Client: The target is a GAF domain-containing protein from Herbidospora, possibly just one domain of it: MSGPGVEFLLANVLQGVADLSGVDGAALRLLDDTDRLRMVGATDEDGWVLERAGCSALSVPLIEGREVIGELTLYTHERHEWSRSEVEKGARLGELVVVALEAMAGGRTESSASGQVR

The starting nanobody, numbered sequentially, is: QVQLQQSGGGLVQAGGSLRLSCAASGRTFSIYIIGWFRQAPGKEREFVGGIYLLADVTTYADSVRGRFTISRDDAKATVYLQMNSLKPEDTAVYYCATGPTPDLDDLLDDADIWGQGTQVTVSS

Modelled complex:
């Protein structure tokens, strides 16, 4: 699933999410086969090390169908108290991230299909 | 595989207080929101308040705002509904719920895990 092209696309999607949210960055974690969250992308080094002191972070679940598949985290480099509206907007952006992830996977599969519906 | 066990409730005079508990068990890693709902006899179930657990953000229906408070104890995997200044119109069966949605606004329709319900009766 992951390769240099996919990582670049994911980083761009996450940067778009951060820009739309008005935050400093975004990070993505997905559940693995043992139901543990694994970091799969971030907009910058701060996103890869979410434990950094002084950052404020808002996490929302990523839901595909009726299953939680991961978490989207939005973060700021300064203290920030998250409002209800910011949580709800983050949740909606999480839905867009799920669509983007599906498109990245489907695009690779679709290129090998001879016009058949899958 | 997730269960919600409720406790608390009972009979109280108007102006009194009660605290309801909603304890989660099973695969609790998949619980991101908890909503509280109530249903009076002959009425439809209505939203009371809820919490976004990852953000630690709460919200409340207008009818209870300022009187009810949601809190949590992560060590016990439990969410509480503290009800103060109770009125007879708060009389209802109270339920906690969760489901596969990131949004409390959708939870009434999307919840698939419900607590068993707790009767609250407020006498005048």
């Amino acid at each position: 699933m992951s390769g240099p092209g996919v990582e670049f696309l994911l980083a761009n999607v996450l940067q778009g999410v951060a820009d739309l949210s008005g935050v400093d960055g975004a990070a993505l974690r997905l559940l693995d086969d043992t139901d543990r969250l694994r970091m799969v992308g971030a907009t910058d080094e701060d996103g890869w090390v979410l434990e950094r002191a002084g950052c404020s972070a808002l996490s929302v679940p990523l839901i595909e169908g009726r299953e939680v598949i991961g978490e989207l985290t939005l973060y700021t480099h300064e203290r920030h108290e998250w409002s209800r509206s910011e949580v709800e907007k983050g949740a909606r952006l999480g839905e867009l991230v799920v669509v983007a992830l599906e498109a990245m996977a489907g695009g690779r599969t679709e290129s090998s299909a001879s016009g058949q519906v899958r | 595989q997730v269960q919600l066990q409720q406790s608390g409730g009972g009979l109280v005079q108007a102006g009194g207080s009660l605290r309801l508990s909603c304890a989660a068990s099973g695969r609790t890693f998949s619980i991101y929101i908890i909503g509280w709902f109530r249903q009076a006899p002959g009425k439809e179930r209505e939203f009371v308040g809820g919490i976004y657990l990852l953000a630690d953000v709460t919200t409340y229906a207008d009818s209870v705002r300022g009187r009810f408070t949601i809190s949590r104890d992560d060590a016990k995997a439990t969410v509480y509904l503290q009800m103060n200044s109770l009125k007879p119109e708060d009389t209802a069966v109270y339920y906690c719920a969760t489901g596969p949605t990131p949004d409390l606004d959708d939870l009434l329709d999307d919840a698939d895990i419900w607590g068993q319900g707790t009767q609250v009766t407020v006498s005048s």

Consultant: All structures and effects on binding discussed here are computed predictions, not measurements.

Client: What happens with valine in place of the binder's Tyr52 and tyrosine in place of Thr59?

Consultant: Predicted affinity falls sharply. In CDR2, Tyr52 lies against the target's Val87 and hydrogen-bonds to Glu88, while Thr59 hydrogen-bonds to the target's Arg84. The variant cannot be placed reliably. Valine is short and cannot make that hydrogen bond, but either change could be responsible.

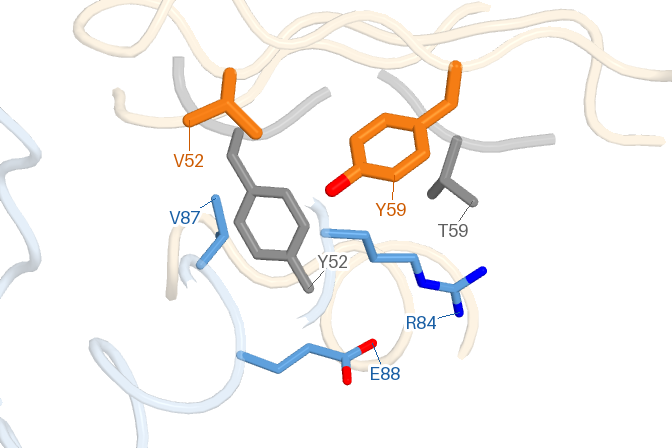
Valine in place of Tyr52 and tyrosine in place of Thr59 near Arg84, Val87 and Glu88, with old side chains gray, new ones orange and target residues blue. Each close-up shows one of several predicted models, with close polar atoms joined by dashes; some don't hold up in repeat predictions, and the text doesn't count them.

Client: And aspartate in place of Tyr32, with serine in place of Asp110?

Consultant: A large predicted loss, with no dependable binding position. Tyr32 in CDR1 covers the target's Pro61 and Val68 and hydrogen-bonds to Glu71, which aspartate might repel. Asp110 in CDR3 bonds to the target's Arg66 through a backbone contact, so the role of its side chain is less clear.

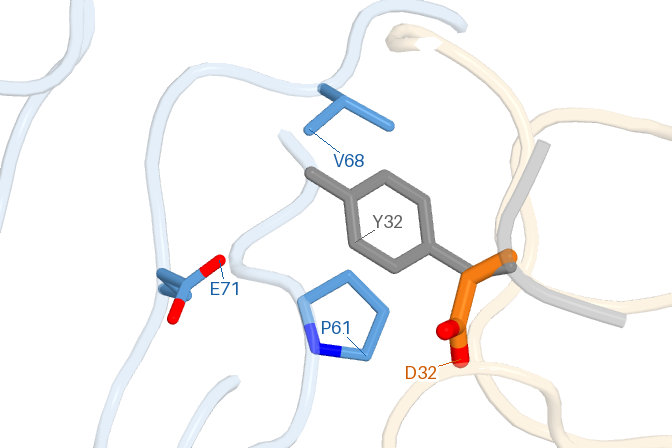
Aspartate in place of Tyr32, near the target's Pro61, Val68 and Glu71.

Client: What about threonine in place of Arg27, valine in place of Phe29, histidine in place of Tyr32 and lysine in place of Tyr52?

Consultant: That ranks far worse, and its placement is uncertain. Arg27 forms a salt bridge with the target's Asp35, and Phe29 rests against the same residue. Shortening both while replacing two interface tyrosines probably removes too much support from CDR1 and CDR2.

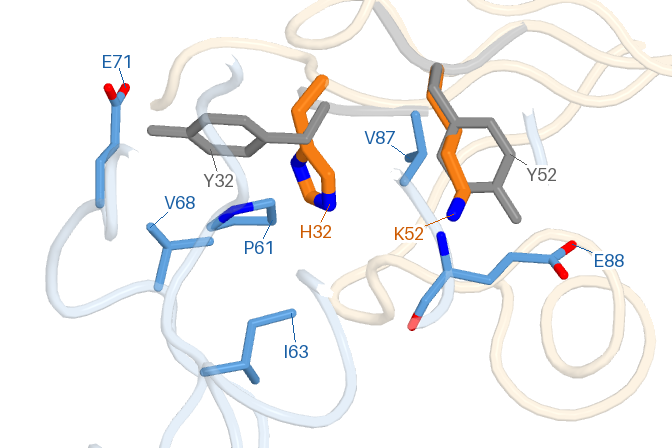
Histidine in place of Tyr32 and lysine in place of Tyr52, laid onto the baseline pose near the target's Pro61, Glu71, Val87 and Glu88.

Client: Suppose we put lysine in place of Phe29 and tryptophan in place of Ala55?

Consultant: Predicted binding is much weaker. Lysine could in principle pair with the target's Asp35, but no trustworthy complex emerges. Ala55 in CDR2 sits against the target's Val87, where tryptophan may be too bulky.

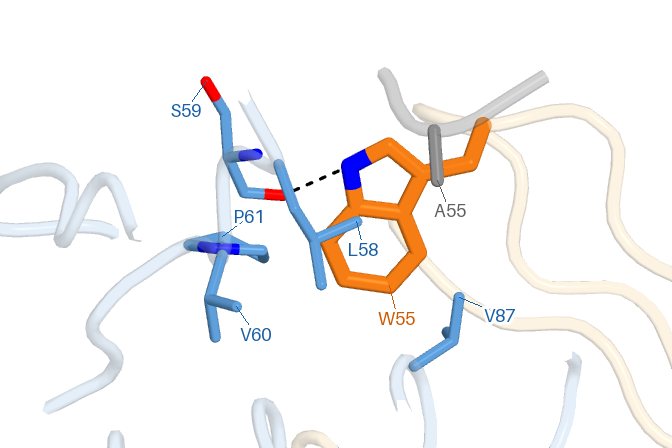
Tryptophan in place of Ala55, near the target's Leu58, Ser59 and Val87.

Client: How about leucine in place of Ile33, asparagine in place of Tyr52, serine in place of Ala55 and leucine in place of Asp103?

Consultant: The predicted loss is large, and the binding position is unresolved. Ile33 has no regular contact with the target. Leucine would relieve Asp103's repulsion from the target's Glu88 but sacrifice its salt bridge with Arg92. The changes at 52 and 55 also put polar groups beside the target's nonpolar Val87, which may be costly.

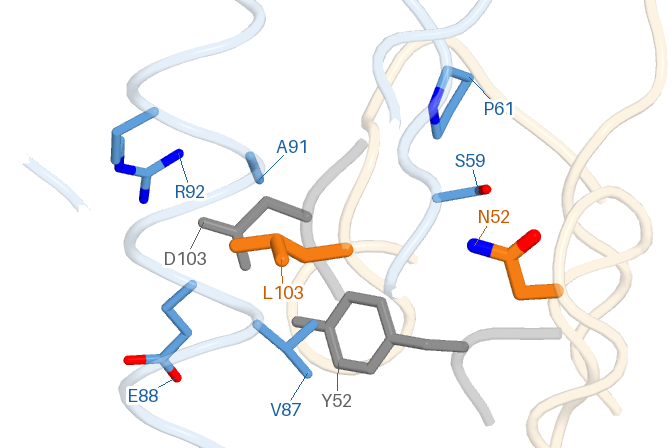
Leucine in place of Asp103 and asparagine in place of Tyr52, near the target's Val87, Glu88 and Arg92.

Client: What does serine in place of Phe29 do, with glutamate in place of Asp105?

Consultant: It ranks worse. Serine loses the ring's contact with the target's Asp35. In CDR3, Glu105 keeps both the salt bridge to the target's Arg84 and the unfavorable proximity to Glu88. The binder's Tyr52 and Asp110 also lose their hydrogen bonds, suggesting a subtle shift across the interface.

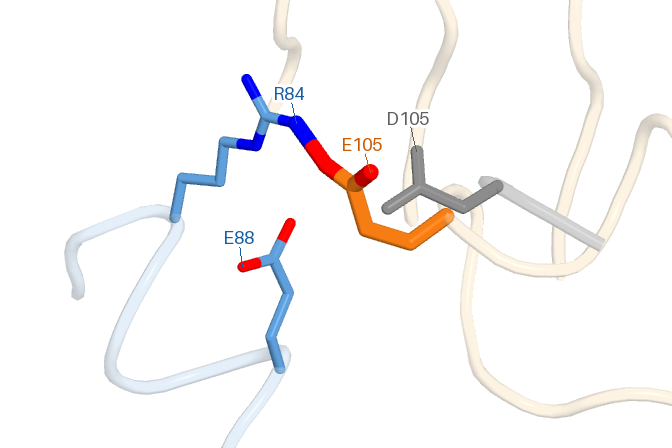
Glutamate in place of Asp105, near the target's Arg84 and Glu88.

Client: And arginine in place of both Tyr52 and Pro100?

Consultant: Predicted affinity drops steeply, leaving no credible arrangement to inspect. Pro100 in CDR3 rests against the target's Arg66, so arginine there could bring like charges together and loosen the loop. Losing Tyr52's ring is an equally plausible cause.

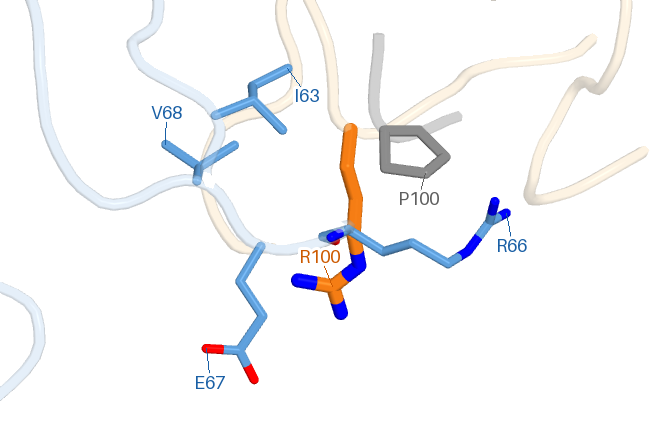
Arginine in place of Pro100, laid onto the baseline pose near the target's Ile63, Arg66 and Val68.

Client: What of glutamine in place of Arg27 and aspartate in place of Pro102?

Consultant: Predicted binding is weaker. The salt bridge to the target's Asp35 disappears, as does the binder's Phe29 contact there. Pro102 in CDR3 sits on the target's nonpolar Pro61, Ile63 and Ala91. Aspartate gives up Ala91 and approaches the target's negative Glu95, which looks like a poor chemical match.

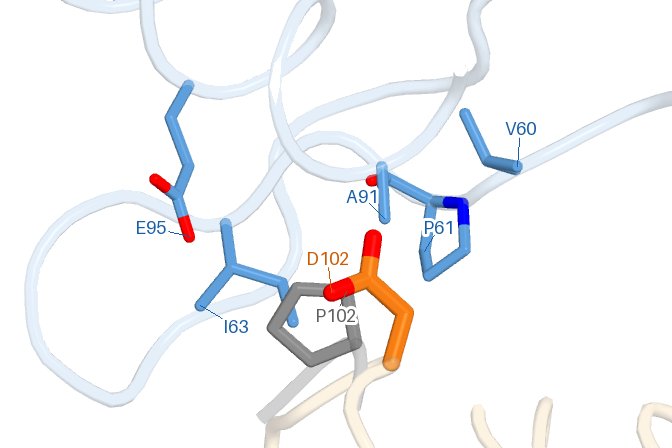
Aspartate in place of Pro102, near the target's Pro61, Ile63, Ala91 and Glu95.

Client: How does histidine in place of Leu54 fare, with tyrosine in place of Thr59?

Consultant: It gives a predicted gain, and both changes enter the baseline. In CDR2, Leu54 touches the target's Ser59, Val60 and Glu71, whereas histidine retains only Ser59. Tyr59 leans on the target's Arg84 without threonine's hydrogen bond. The binder's Tyr32 trades Val68 for Val60 and its Val57 reaches Trp82, but Tyr52 loses its bond to Glu88 and Pro102 leaves Ile63.

These contacts do not clearly explain the gain. Since Tyr59 is tolerated here, valine at 52 becomes the likelier cause of the first variant's loss.

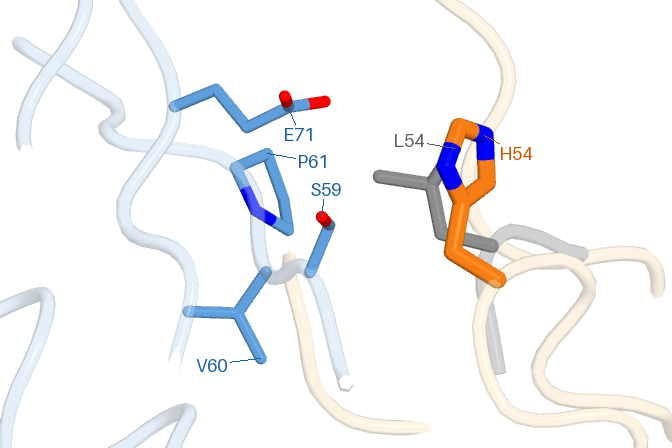
Histidine in place of Leu54, near the target's Ser59, Val60 and Glu71.

Client: From there, what about phenylalanine in place of Tyr32, lysine in place of Tyr52, isoleucine in place of Ala55 and threonine in place of Asp105?

Consultant: This ranks far below the baseline and has no convincing placement. Phenylalanine lacks the hydroxyl for bonding to the target's Glu71, and threonine lacks the charge to pair with Arg84. Lysine removes the ring beside the target's Val87, while isoleucine adds bulk where alanine only grazes Leu58, Trp82 and Val87. Any of these could contribute.

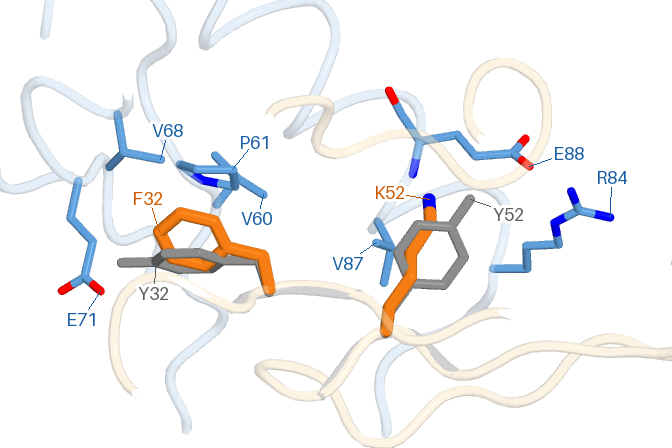
Phenylalanine in place of Tyr32 and lysine in place of Tyr52, laid onto the baseline pose near the target's Pro61, Glu71, Val87 and Glu88.

Client: And phenylalanine in place of Tyr52, with threonine in place of Asp105?

Consultant: Predicted affinity falls a long way. Phenylalanine preserves the contact with the target's Val87, while Thr105 only brushes Arg84 and Glu88. The lost salt bridge is the visible difference, and easing the repulsion from Glu88 apparently does not compensate. The missing hydroxyl may matter too, although Tyr52 makes no hydrogen bond to the target in this baseline.

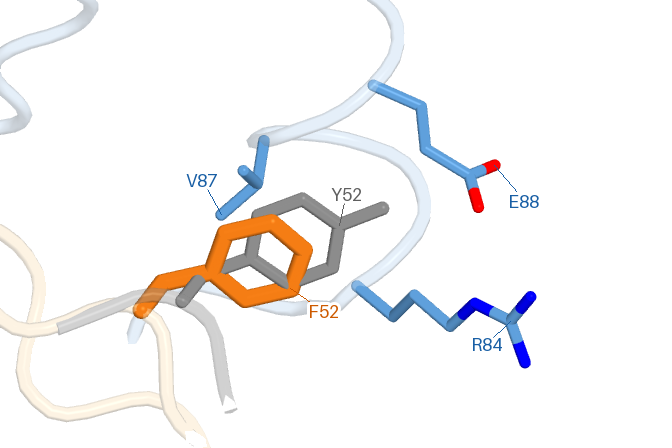
Phenylalanine in place of Tyr52, near the target's Arg84, Val87 and Glu88.

Client: What follows from histidine in place of Tyr32, phenylalanine in place of Tyr52, lysine in place of Ala55 and alanine in place of Asp110?

Consultant: A heavy predicted loss, with the complex too uncertain to read. Histidine may not reach the target's Glu71 as tyrosine does, and lysine brings a long, charged chain toward Leu58, Trp82 and Val87. The effects of the changes at 52 and 110 cannot be separated from these.

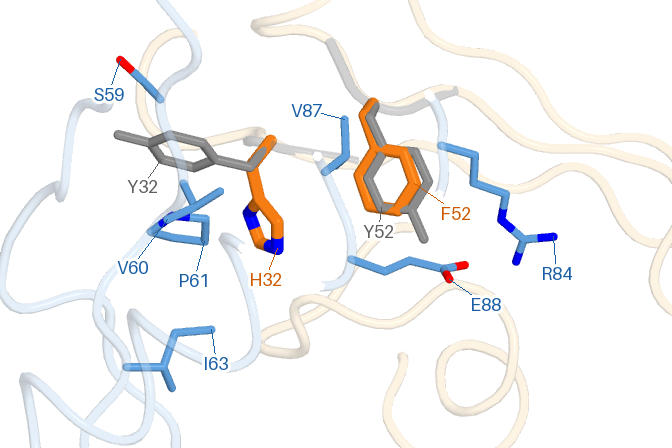
Histidine in place of Tyr32 and phenylalanine in place of Tyr52, laid onto the baseline pose near the target's Val60, Pro61, Val87 and Glu88.

Client: How about asparagine in place of Phe29 and glutamate in place of Asp105?

Consultant: The variant ranks worse. Phe29 now rests on the target's Leu31 and Asp35, and asparagine holds neither. Glu105 stays near the target's Glu88 but this time misses the salt bridge to Arg84. As with serine earlier, a small polar residue at 29 seems unsuitable, though both variants also carry Glu105.

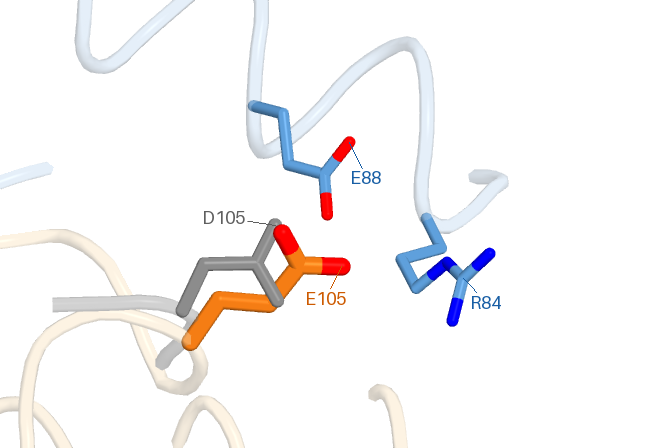
Glutamate in place of Asp105, beside the target's Arg84 and Glu88.

Client: What about leucine in place of Phe29, aspartate in place of Tyr59, arginine in place of Thr101 and asparagine in place of Asp106?

Consultant: Predicted binding is stronger, and all four changes join the baseline. Leu29 moves from the target's Leu31 and Asp35 to the nonpolar Leu37. Asp59 keeps the contact with the target's Arg84 and adds a salt bridge. In CDR3, where Thr101 scarcely reaches the target's Ile63, arginine lies against it and hydrogen-bonds to the Gly65 backbone, despite the nearby positive Arg66.

Position 106 has no steady contact before or after. The binder's Tyr52 regains its bond to Glu88 and also rests on Arg84 and Glu88. Better charge pairing and packing plausibly combine, but no single change can take the credit.

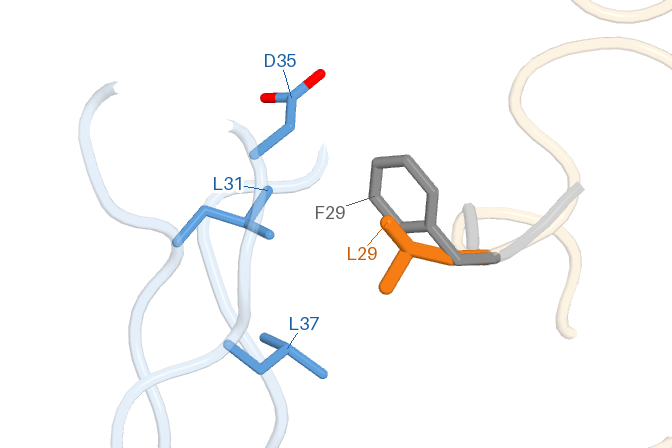
Leucine in place of Phe29, near the target's Leu31, Asp35 and Leu37.

Client: And threonine in place of Arg27, leucine in place of Arg101, glutamine in place of Asp110 and valine in place of Asp112?

Consultant: Predicted affinity falls sharply. Thr27 loses the salt bridge to the target's Asp35, and Leu101 keeps Ile63 but cannot bond to Gly65. Asp110 and Asp112 both pair with the target's Arg66, and their neutral replacements lose touch with it. The binder's Pro100 also leaves Arg66, and Ser30 leaves Val68. Together this suggests that charge pairs secure this side of the interface.

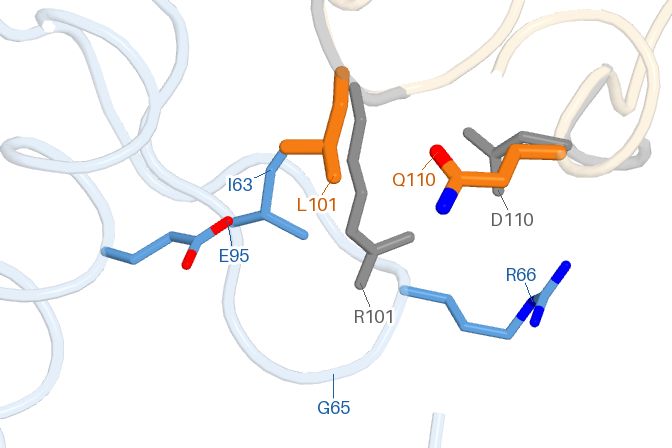
Leucine in place of Arg101 and glutamine in place of Asp110, near the target's Ile63, Gly65 and Arg66.

Client: What happens with methionine in place of Tyr52 and threonine in place of Ala55?

Consultant: It ranks much worse. Methionine retains the target's Val87 but loses tyrosine's packing and hydrogen bonds with Arg84 and Glu88. Threonine adds the target's Leu58 to alanine's contact with Trp82, while the binder's Val57 loses Trp82 and Ser83. Nonpolar contact alone seems insufficient at 52, and extra bulk at 55 may displace the loop.

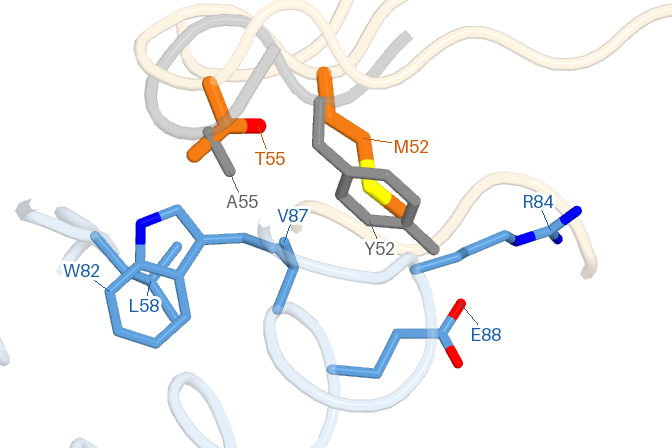
Methionine in place of Tyr52 and threonine in place of Ala55, near the target's Leu58, Trp82, Arg84, Val87 and Glu88.

Client: And methionine in place of both Ala55 and Arg101, with tryptophan in place of both Leu104 and Asp105?

Consultant: Another large predicted loss, without a reliable binding position. The new side chains cannot reproduce Arg101's bond to the target's Gly65 or Asp105's salt bridge to Arg84. The tryptophans may crowd Arg84, where Leu104 rests, and Met55 may crowd the target's Trp82.

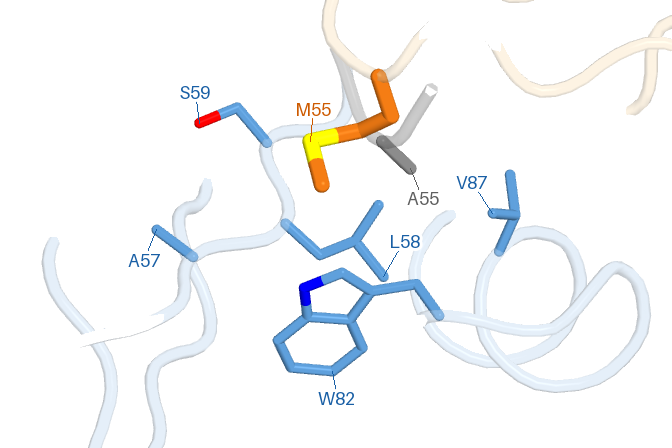
Methionine in place of Ala55, near the target's Leu58, Trp82 and Val87.

Client: Which design comes out best overall?

Consultant: The baseline carrying Leu29, His54, Asp59, Arg101 and Asn106. It ranks far better than the start, with a moderately confident predicted interface. Its sequence is: QVQLQQSGGGLVQAGGSLRLSCAASGRTLSIYIIGWFRQAPGKEREFVGGIYLHADVTDYADSVRGRFTISRDDAKATVYLQMNSLKPEDTAVYYCATGPRPDLDNLLDDADIWGQGTQVTVSS

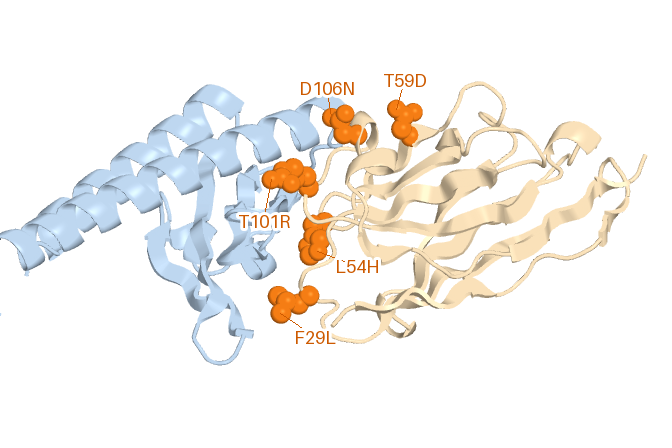
The whole final complex, with the target pale blue, the binder pale orange and side chains that differ from the start as orange spheres.

Client: So what does this target want from a binder?

Consultant: The predictions favor tyrosines that both pack and hydrogen-bond: Tyr32 against the target's strand residues Ser59 to Pro61 and Glu71, and Tyr52 against its helical Arg84, Val87 and Glu88. They also favor complementary charges, with the binder's Asp59 and Asp105 at Arg84, Asp110 and Asp112 at Arg66, and Arg27 at Asp35.

Around these, they favor nonpolar Leu29 at the target's Leu37, Pro102 at Pro61 and Ala91, and small Ala55 with Val57 at Trp82. The binder's His54 meets the target's Ser59 backbone to backbone, and Arg101 reaches the Gly65 backbone.

They disfavor replacing either tyrosine, enlarging position 55, putting small polar residues at 29 or an acid at 102, and neutralizing the salt bridges to Asp35, Arg66 and Arg84. Because every variant combines changes, each preference remains an inference.